# Shaping a nanobody against PemK

The target is the growth inhibitor PemK from Micromonosporaceae, or possibly one domain of it. The binding site combines the target's last helix and C-terminal tail with neighboring strands, loops and another helical stretch.

Target sequence: MIRGEVYEYTIGNLRARIVVVSANPYNPQRATFAVILGADVPTPKSPSLVPLAAGDPTRGTIDMTRLRPLTRENLGARIGRLTRTTLVAVDDALRTYLGL

Starting nanobody (VHH): QVQLQESGGGLVQAGGSLRLSCAASGSTSSILLMGWYRQAPGKEREFVAGILLEVMPLYADSVKGRFTISRDNDTVYLQMNSLKPEDTAVYYCAAKVPDPRRRGVLITYWGQGTQVTVSS

Computed backbone of the complex, before any changes:
């Protein structure tokens, strides 16, 4: 499990797509993810929302206001990894949302 | 709804160490980020270190490798090693909680501040 990897994930009875945002030393035991909103979800422009680009493994928008600890029982298939450009945007959005 | 009590500041010579602590009380289960900011005279308050979702430490670049943040229950500790005169500031404990009324907005609760002075 590496920072920027995208997985299928179960939240309650719903399937979702998530991206690992925690640092790699913590990922074996204490990973944190952000939720990816599907491409069909209307997303207004916001500094906490990061749209996925053509090189990314799925379509949609990463929502930095929806950060959660990862529960491995809920983890599904690995879909891919974010591009470096998108991961930089994730870093910027996290800093802005958290006030770093 | 969150109250923060800081301790551990003081005067230390360059190269020395200090340990700050911050105890949180109240609605602590809702805290997204708990950590430390600092403010030197004439400067804006800046992020130093914090713990995201009780699990992920975050550090400002200026303190990486010298400062270590840790958490034990509702108390957060900042171990400050290899202190420099540039670390002189008032250090504020902070807890950031999602605002239930405004999506994407965080409410920040602040401690009273504790002075850290690093002499040459």
């Amino acid at each position: 499990m590496i920072r920027g990897e995208v997985y299928e994930y179960t939240i309650g009875n719903l399937r979702a797509r998530i991206v690992v945002v925690s640092a790699n030393p913590y990922n074996p035991q204490r990973a944190t993810f952000a939720v990816i909103l599907g491409a069909d979800v209307p997303t207004p422009k916001s500094p906490s929302l990061v749209p996925l680009a053509a090189g990314d493994p799925t379509r949609g928008t990463i929502d930095m206001t929806r950060l959660r600890p990862l529960t491995r029982e809920n983890l599904g298939a690995r879909i891919g990894r974010l591009t470096r450009t998108t991961l930089v945007a994730v870093d910027d959005a996290l800093r802005t949302y958290l006030g770093l | 709804q969150v109250q923060l009590q800081e301790s551990g500041g003081g005067l230390v010579q360059a190269g020395g160490s200090l340990r700050l602590s911050c105890a949180a009380s109240g609605s602590t289960s809702s805290i997204l980020l708990m950590g430390w900011y600092r403010q030197a005279p004439g400067k804006e308050r800046e992020f130093v270190a914090g713990i995201l979702l009780e699990v992920m430490p975050l550090y400002a670049d200026s303190v990486k490798g010298r400062f270590t943040i840790s958490r034990d229950n509702d108390t957060v500790y900042l171990q400050m090693n290899s202190l420099k005169p540039e670390d002189t500031a008032v250090y504020y404990c902070a807890a950031k909680v999602p605002d239930p009324r405004r999506r994407g907005v965080l409410i920040t609760y602040w401690g009273q501040g504790t002075q850290v002075t690093v002499s040459s």

Residues are numbered sequentially along each chain, without an antibody numbering scheme. All structures and effects on binding are a prediction model's presumably reasonable estimates, and none has been measured. Each design makes replacements in the parent sequence, meaning the best nanobody so far, and is compared with it.

## Around the target's last helix

Binder Leu52, in CDR2, rests against target Leu67 and Leu98. What does L52I do? The design performs about as well as the parent sequence in silico and is not carried forward. Ile52 keeps the contact with target Leu98 but loses Leu67, suggesting some latitude in side-chain shape here.

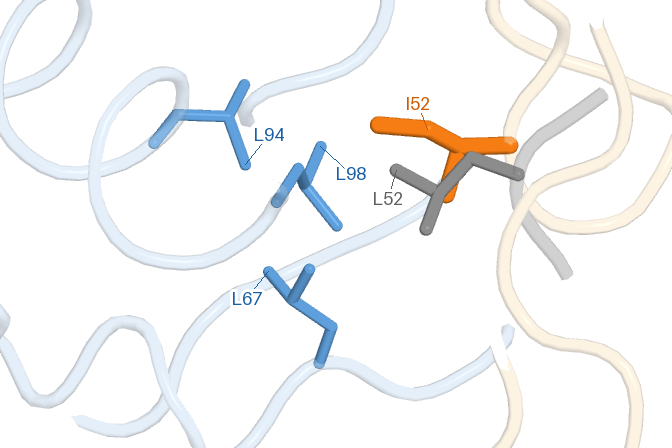
L52I beside target Leu67, Leu94 and Leu98, with the old side chain gray, the new one orange and target residues blue. Dashes in these pictures mark polar contacts in a single prediction; only those that persist from model to model count as bonds in the text.

In CDR1, binder Leu32 lies against target Tyr97 and Leu98. How does L32V fare? It underperforms in silico, and the complex can no longer be placed reliably. Valine is one carbon shorter and may not reach far enough to cover these helix residues.

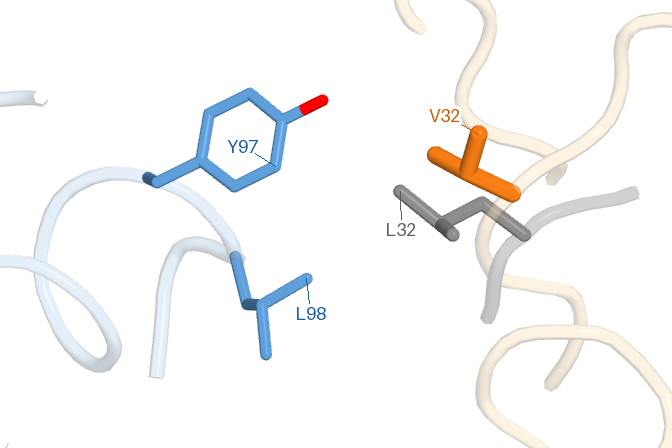
L32V with target Tyr97 and Leu98.

Next door, binder Leu33 only grazes target Leu98 and Leu100. What happens with L33F? The design underperforms the parent sequence in silico, leaving the binding geometry uncertain. A rigid ring may fit poorly in the space that leucine occupies.

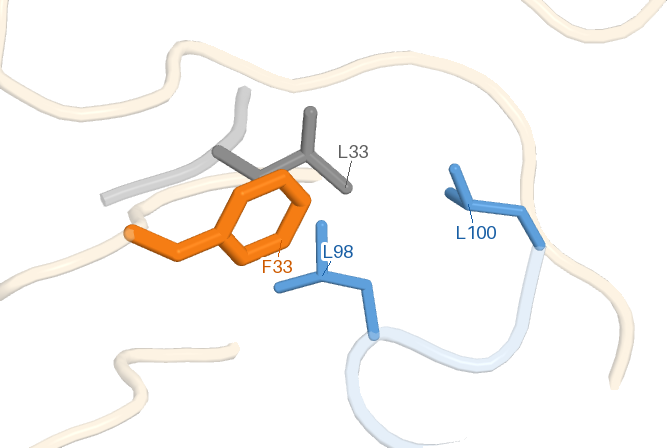
L33F with target Leu98 and Leu100.

And what of L33Y, at the same light contact with target Leu98 and Leu100? Tyrosine also underperforms in silico and yields no dependable pose. Adding a hydroxyl does not rescue the ring, which is consistent with a problem of shape.

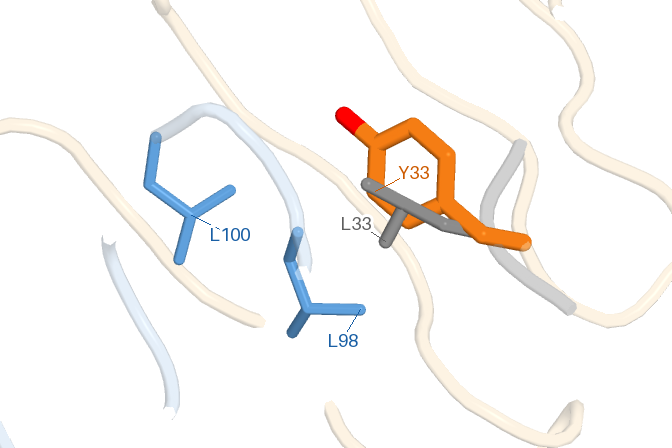
L33Y overlaid on the parent's pose, near target Leu98 and Leu100.

From CDR3, binder Leu106 also meets target Tyr97 and Leu98. What is the effect of L106K? In silico, this design underperforms, with no trustworthy arrangement of the two chains. Lysine probably suits the patch poorly because it trades a branched hydrocarbon tip for a charge that prefers water.

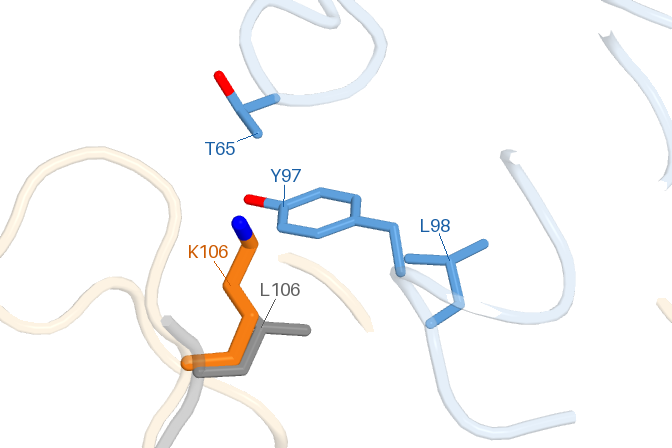
L106K overlaid on the parent's pose, near target Thr65, Tyr97 and Leu98.

How does L106V compare, with a smaller hydrocarbon facing target Tyr97 and Leu98? It too underperforms the parent sequence in silico, and its placement is unresolved. As at binder position 32, being nonpolar seems insufficient without leucine's reach.

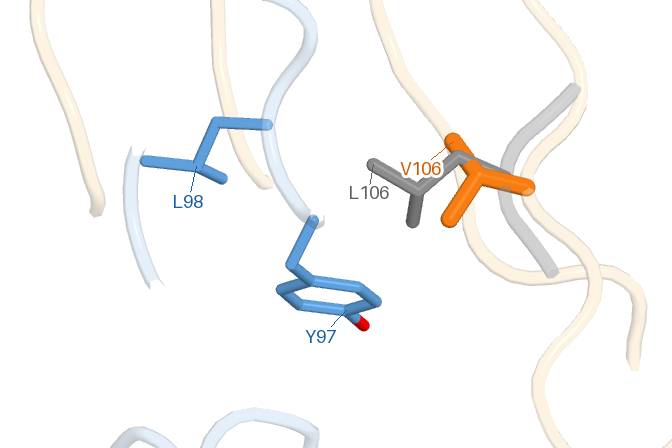
L106V overlaid on the parent's pose, near target Tyr97 and Leu98.

## The strand-side surface and its surroundings

Binder Arg103, in CDR3, sits close to target Arg66, another positive charge. What follows from R103Y? The design outperforms the parent sequence in silico and takes its place. Tyr103 forms a hydrogen bond to target Asp63. The gain plausibly combines relief from charge repulsion with this new polar contact.

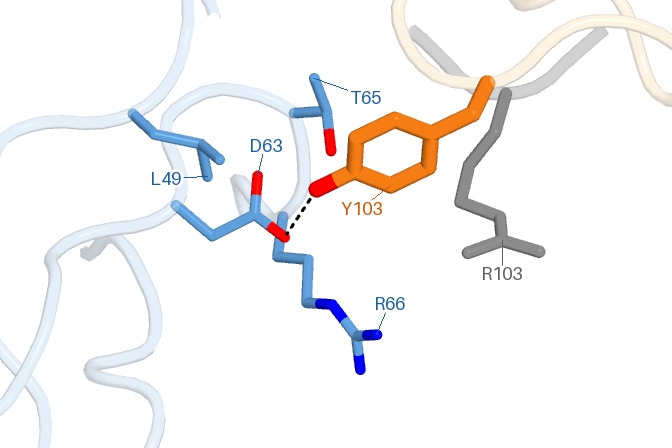
R103Y among target Leu49, Asp63, Thr65 and Arg66.

With Tyr103 in place, what does L33I do to binder Leu33's glancing contact with target Leu98 and Leu100? It underperforms in silico by a wide margin, and no reliable complex emerges. Isoleucine is the same size as leucine but branches nearer the backbone. Together with the aromatic replacements, this suggests a need for leucine's particular shape, perhaps to support the binder's own loops, since the sparse target contacts explain little.

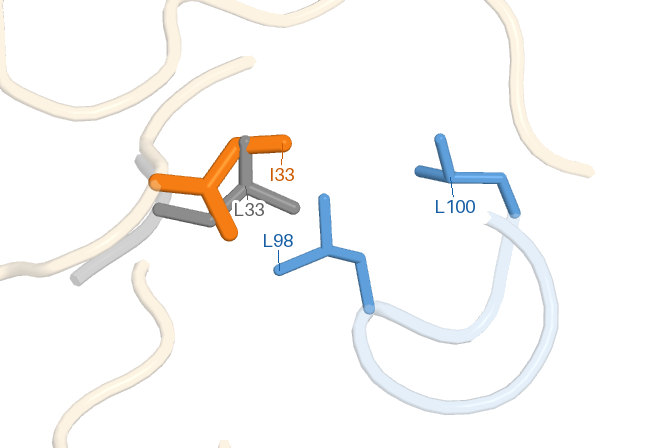
L33I with target Leu98 and Leu100.

Binder Leu53, in CDR2, spans the target strand residues Leu67, Arg68 and Pro69. How does L53P fare? The design underperforms heavily in silico, with its docking left in doubt. Proline has less reach and constrains the backbone, so it may both uncover the strand and distort the loop.

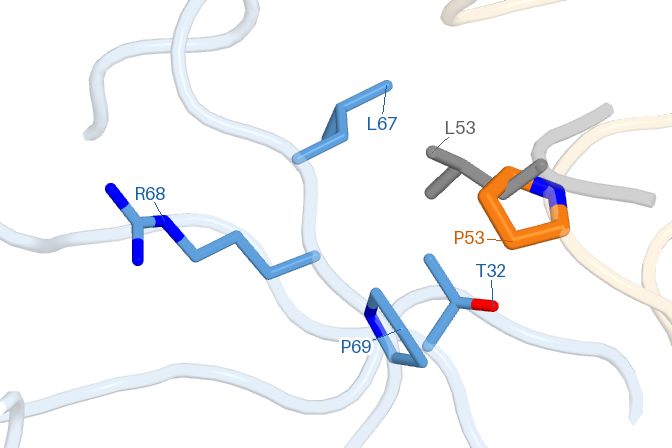
L53P with target Thr32, Leu67, Arg68 and Pro69.

Farther along CDR2, binder Met56 touches target Ser22. What comes of M56L? It outperforms by a wide margin in silico and becomes the parent sequence. Leu56 contacts both Ser22 and Tyr26 of the target. Elsewhere, binder Val55 gains target Pro69, and binder Tyr103 gains target Thr65. A branched, less flexible side chain probably fills this spot more snugly and helps the wider interface settle.

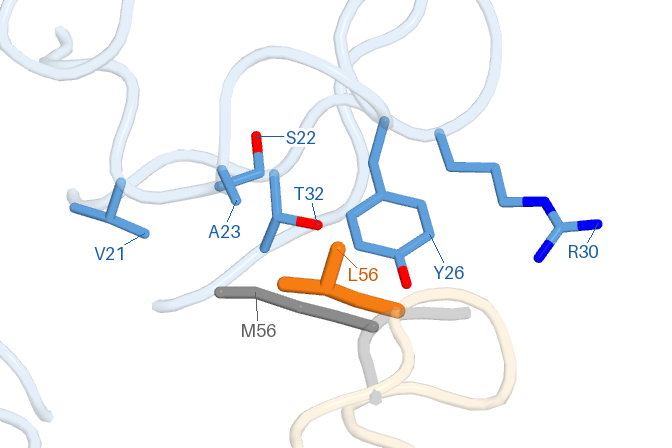
M56L among target Val21, Ser22, Ala23, Tyr26, Arg30 and Thr32.

Binder Leu56 now meets target Ser22 and Tyr26, binder Pro57 rests on that same tyrosine, and binder Tyr103 engages target Asp63 and Thr65. What does L56V + P57L + Y103F do? The combination greatly underperforms in silico.

Val56 contacts target Ser22, Ala23 and Ala31, while Leu57 merely brushes target Asn24, so neither holds Tyr26. Phe103 lies against target Leu49 and Thr65 but has no hydroxyl to offer Asp63. The rest of CDR2 shifts too: binder Leu52 and Leu53 gain target Thr32, Leu52 loses target Leu67, and binder Glu54 makes a backbone hydrogen bond with target Arg30. The new contacts apparently fail to offset the losses, though no single replacement can be blamed.

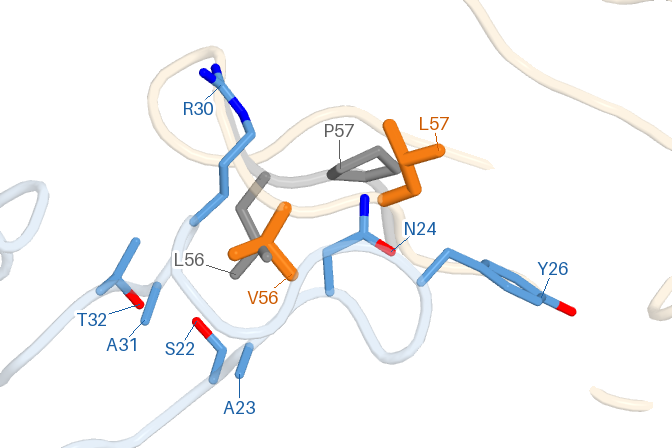
L56V + P57L near target Ser22, Ala23, Asn24, Tyr26, Arg30, Ala31 and Thr32.

Binder Leu33 skims target Leu98 and Leu100, binder Leu53 covers target Leu67 through Pro69, and binder Leu106 meets target Tyr97 and Leu98. How does L33N + L53F + L106P perform? In silico it underperforms severely, without a credible pose. A polar amide, a bulky ring and a backbone constraint arrive together at three positions already sensitive to change, and their effects cannot be separated.

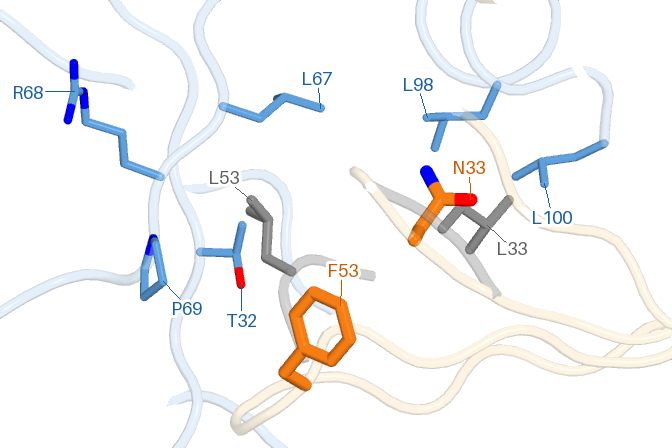
L33N and L53F overlaid on the parent's pose, near target Thr32, Leu67, Arg68, Pro69, Leu98 and Leu100.

Consider binder Leu56 against target Ser22 and Tyr26, binder Tyr103 against target Asp63 and Thr65, and binder Val105, in CDR3, just grazing target Tyr97. What results from L56F + Y103H + V105N? This design greatly underperforms the parent sequence in silico, and its orientation is uncertain. Phenylalanine might crowd its site, histidine might fall short of the aspartate, or asparagine might unsettle CDR3. The combination does not distinguish among these possibilities.

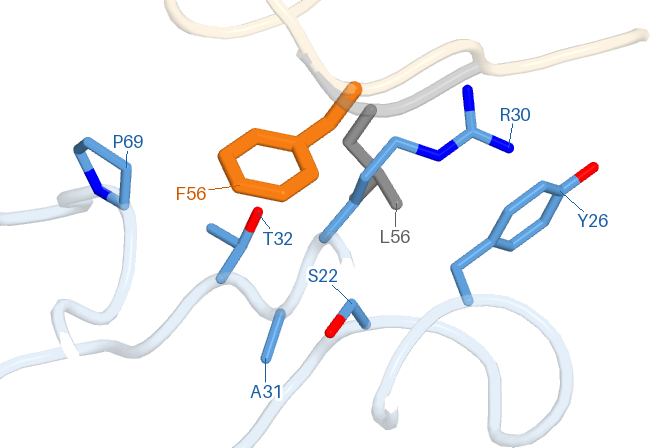
L56F among target Ser22, Tyr26, Arg30, Ala31, Thr32 and Pro69.

What does L56S alone do where binder Leu56 touches target Ser22 and Tyr26? It underperforms in silico by a large margin. Ser56 forms hydrogen bonds to target Thr32 and the backbone of target Arg30, while binder Leu52 gains Thr32 and binder Pro57 gains Arg30. These bonds must compete with water, and they apparently cannot make up for leucine's space-filling contact. More hydrogen bonds need not mean stronger predicted binding.

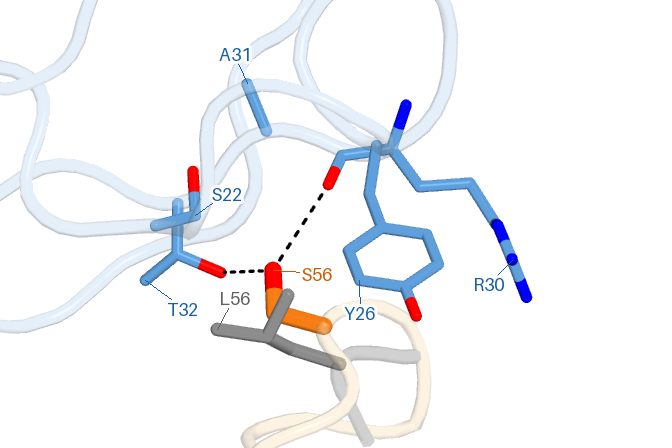
L56S with target Ser22, Tyr26, Arg30, Ala31 and Thr32.

## The CDR3 and CDR2 edges

Binder Tyr103 forms a hydrogen bond to target Asp63 and leans on target Thr65. How does Y103K fare? The design underperforms sharply in silico, and the model cannot settle on a complex. Although lysine could in principle pair with the aspartate, it removes the ring and restores a positive charge near target Arg66, probably reviving the repulsion that arginine faced.

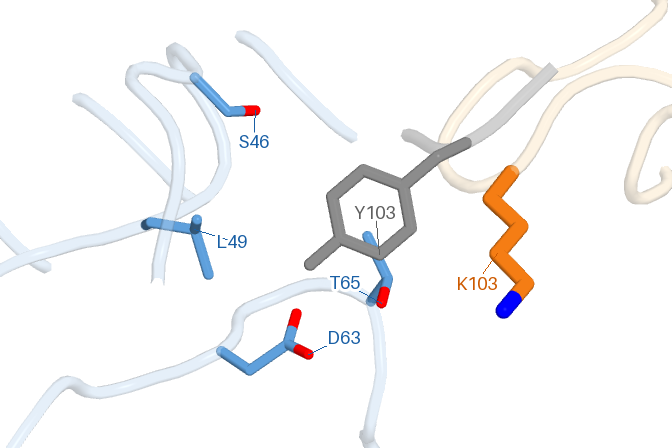
Y103K overlaid on the parent's pose, near target Ser46, Leu49, Asp63 and Thr65.

Binder Arg101, also in CDR3, has no persistent contact with the target. What does R101F do? The design roughly matches the parent sequence in silico and is not retained. Phe101 finds no lasting partner either. Removing a positive charge or adding a ring seems to matter little away from the target's surface.

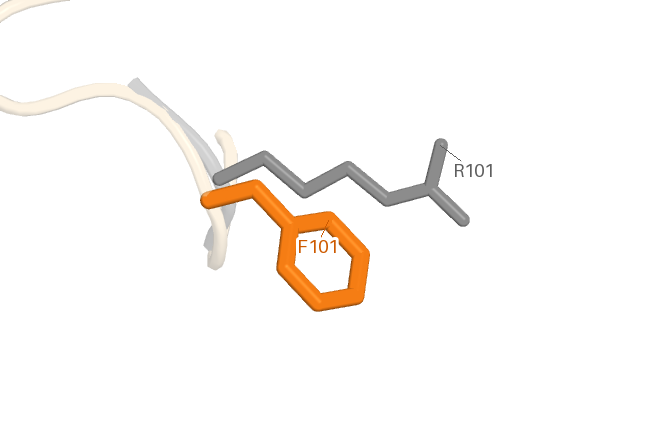
R101F, with no target residue close enough to be drawn.

In CDR2, binder Leu53 lies along target Leu67 through Pro69 and binder Leu58 lightly touches target Leu98 and Leu100, while CDR3's Tyr103 engages target Asp63 and Thr65. What is the outcome of L53Y + L58V + Y103K? It greatly underperforms in silico, giving no reliable binding mode. Y103K causes a large drop by itself, so this design says little about the other two replacements.

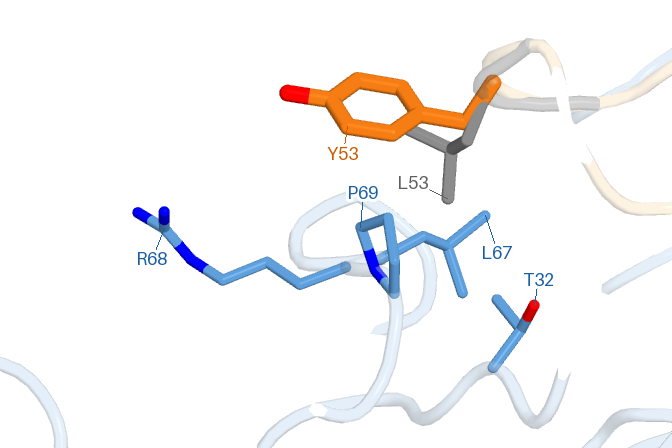
L53Y overlaid on the parent's pose, near target Thr32, Leu67, Arg68 and Pro69.

Also in CDR2, binder Glu54 lacks a stable target contact, binder Val55 touches target Pro69, and binder Tyr59 brushes target Tyr26. How does E54K + V55I + Y59G compare? This design outperforms in silico, and all three replacements enter the parent sequence. Ile55 reaches both Arg30 and Pro69 of the target, while neither Lys54 nor Gly59 makes a lasting contact. Isoleucine's extra carbon offers a plausible explanation, but the charge reversal or the added backbone freedom could also contribute.

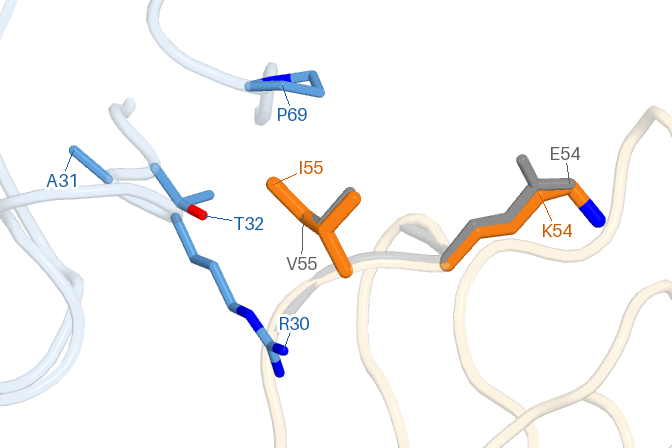
E54K and V55I near target Arg30, Ala31, Thr32 and Pro69.

In this new setting, binder Leu53 still spans target Leu67, Arg68 and Pro69. What does L53I do? It underperforms the parent sequence in silico and is set aside. Ile53 keeps target Arg68 and Pro69 but exchanges Leu67 for Thr32. Moving the branch probably costs a useful hydrophobic contact, although losing Leu67 is tolerated at binder position 52.

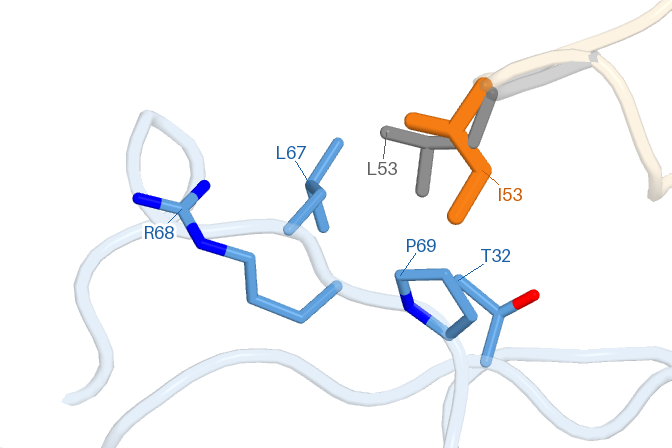
L53I with target Thr32, Leu67, Arg68 and Pro69.

## What PemK asks of a binder

The best design overall carries E54K + V55I + M56L + Y59G + R103Y. It outperforms the starting nanobody by a wide margin in silico, and its interface is predicted with confidence.

Final nanobody: QVQLQESGGGLVQAGGSLRLSCAASGSTSSILLMGWYRQAPGKEREFVAGILLKILPLGADSVKGRFTISRDNDTVYLQMNSLKPEDTAVYYCAAKVPDPRRYGVLITYWGQGTQVTVSS

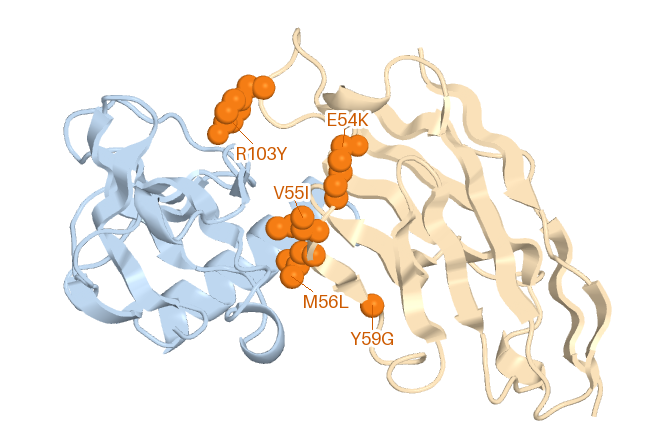
The whole final complex, with the target pale blue, the binder pale orange and the side chains that differ from the start shown as orange spheres.

The predictions favor leucines at binder positions 32 and 106, covering target Tyr97 and Leu98. Binder Leu52 and Lys96 also meet Leu98, with isoleucine tolerated at 52. At the target's tail, framework Phe47 rests on Leu100 and framework Tyr37 forms a hydrogen bond to the backbone of Gly99, though neither these two binder residues nor Lys96 is tested by replacement.

In CDR2, the predictions favor Leu53 along target Leu67 through Pro69, and Leu56 against target Ser22 and Tyr26, with binder Pro57 beside it. Binder Ile55 bridges target Arg30 and Pro69, but is supported only as part of a combination. At binder position 103, the preferred residue is tyrosine, whose ring lies on target Leu49 and Thr65 while its hydroxyl reaches Asp63.

The predictions argue against a positive charge at binder positions 103 and 106, valine at 32 and 106, proline or isoleucine at 53, and a small polar side chain at 56. They also favor leaving binder Leu33 alone despite its faint contact with the target. Across this interface, the shape of a nonpolar side chain appears to matter as well as its hydrophobicity.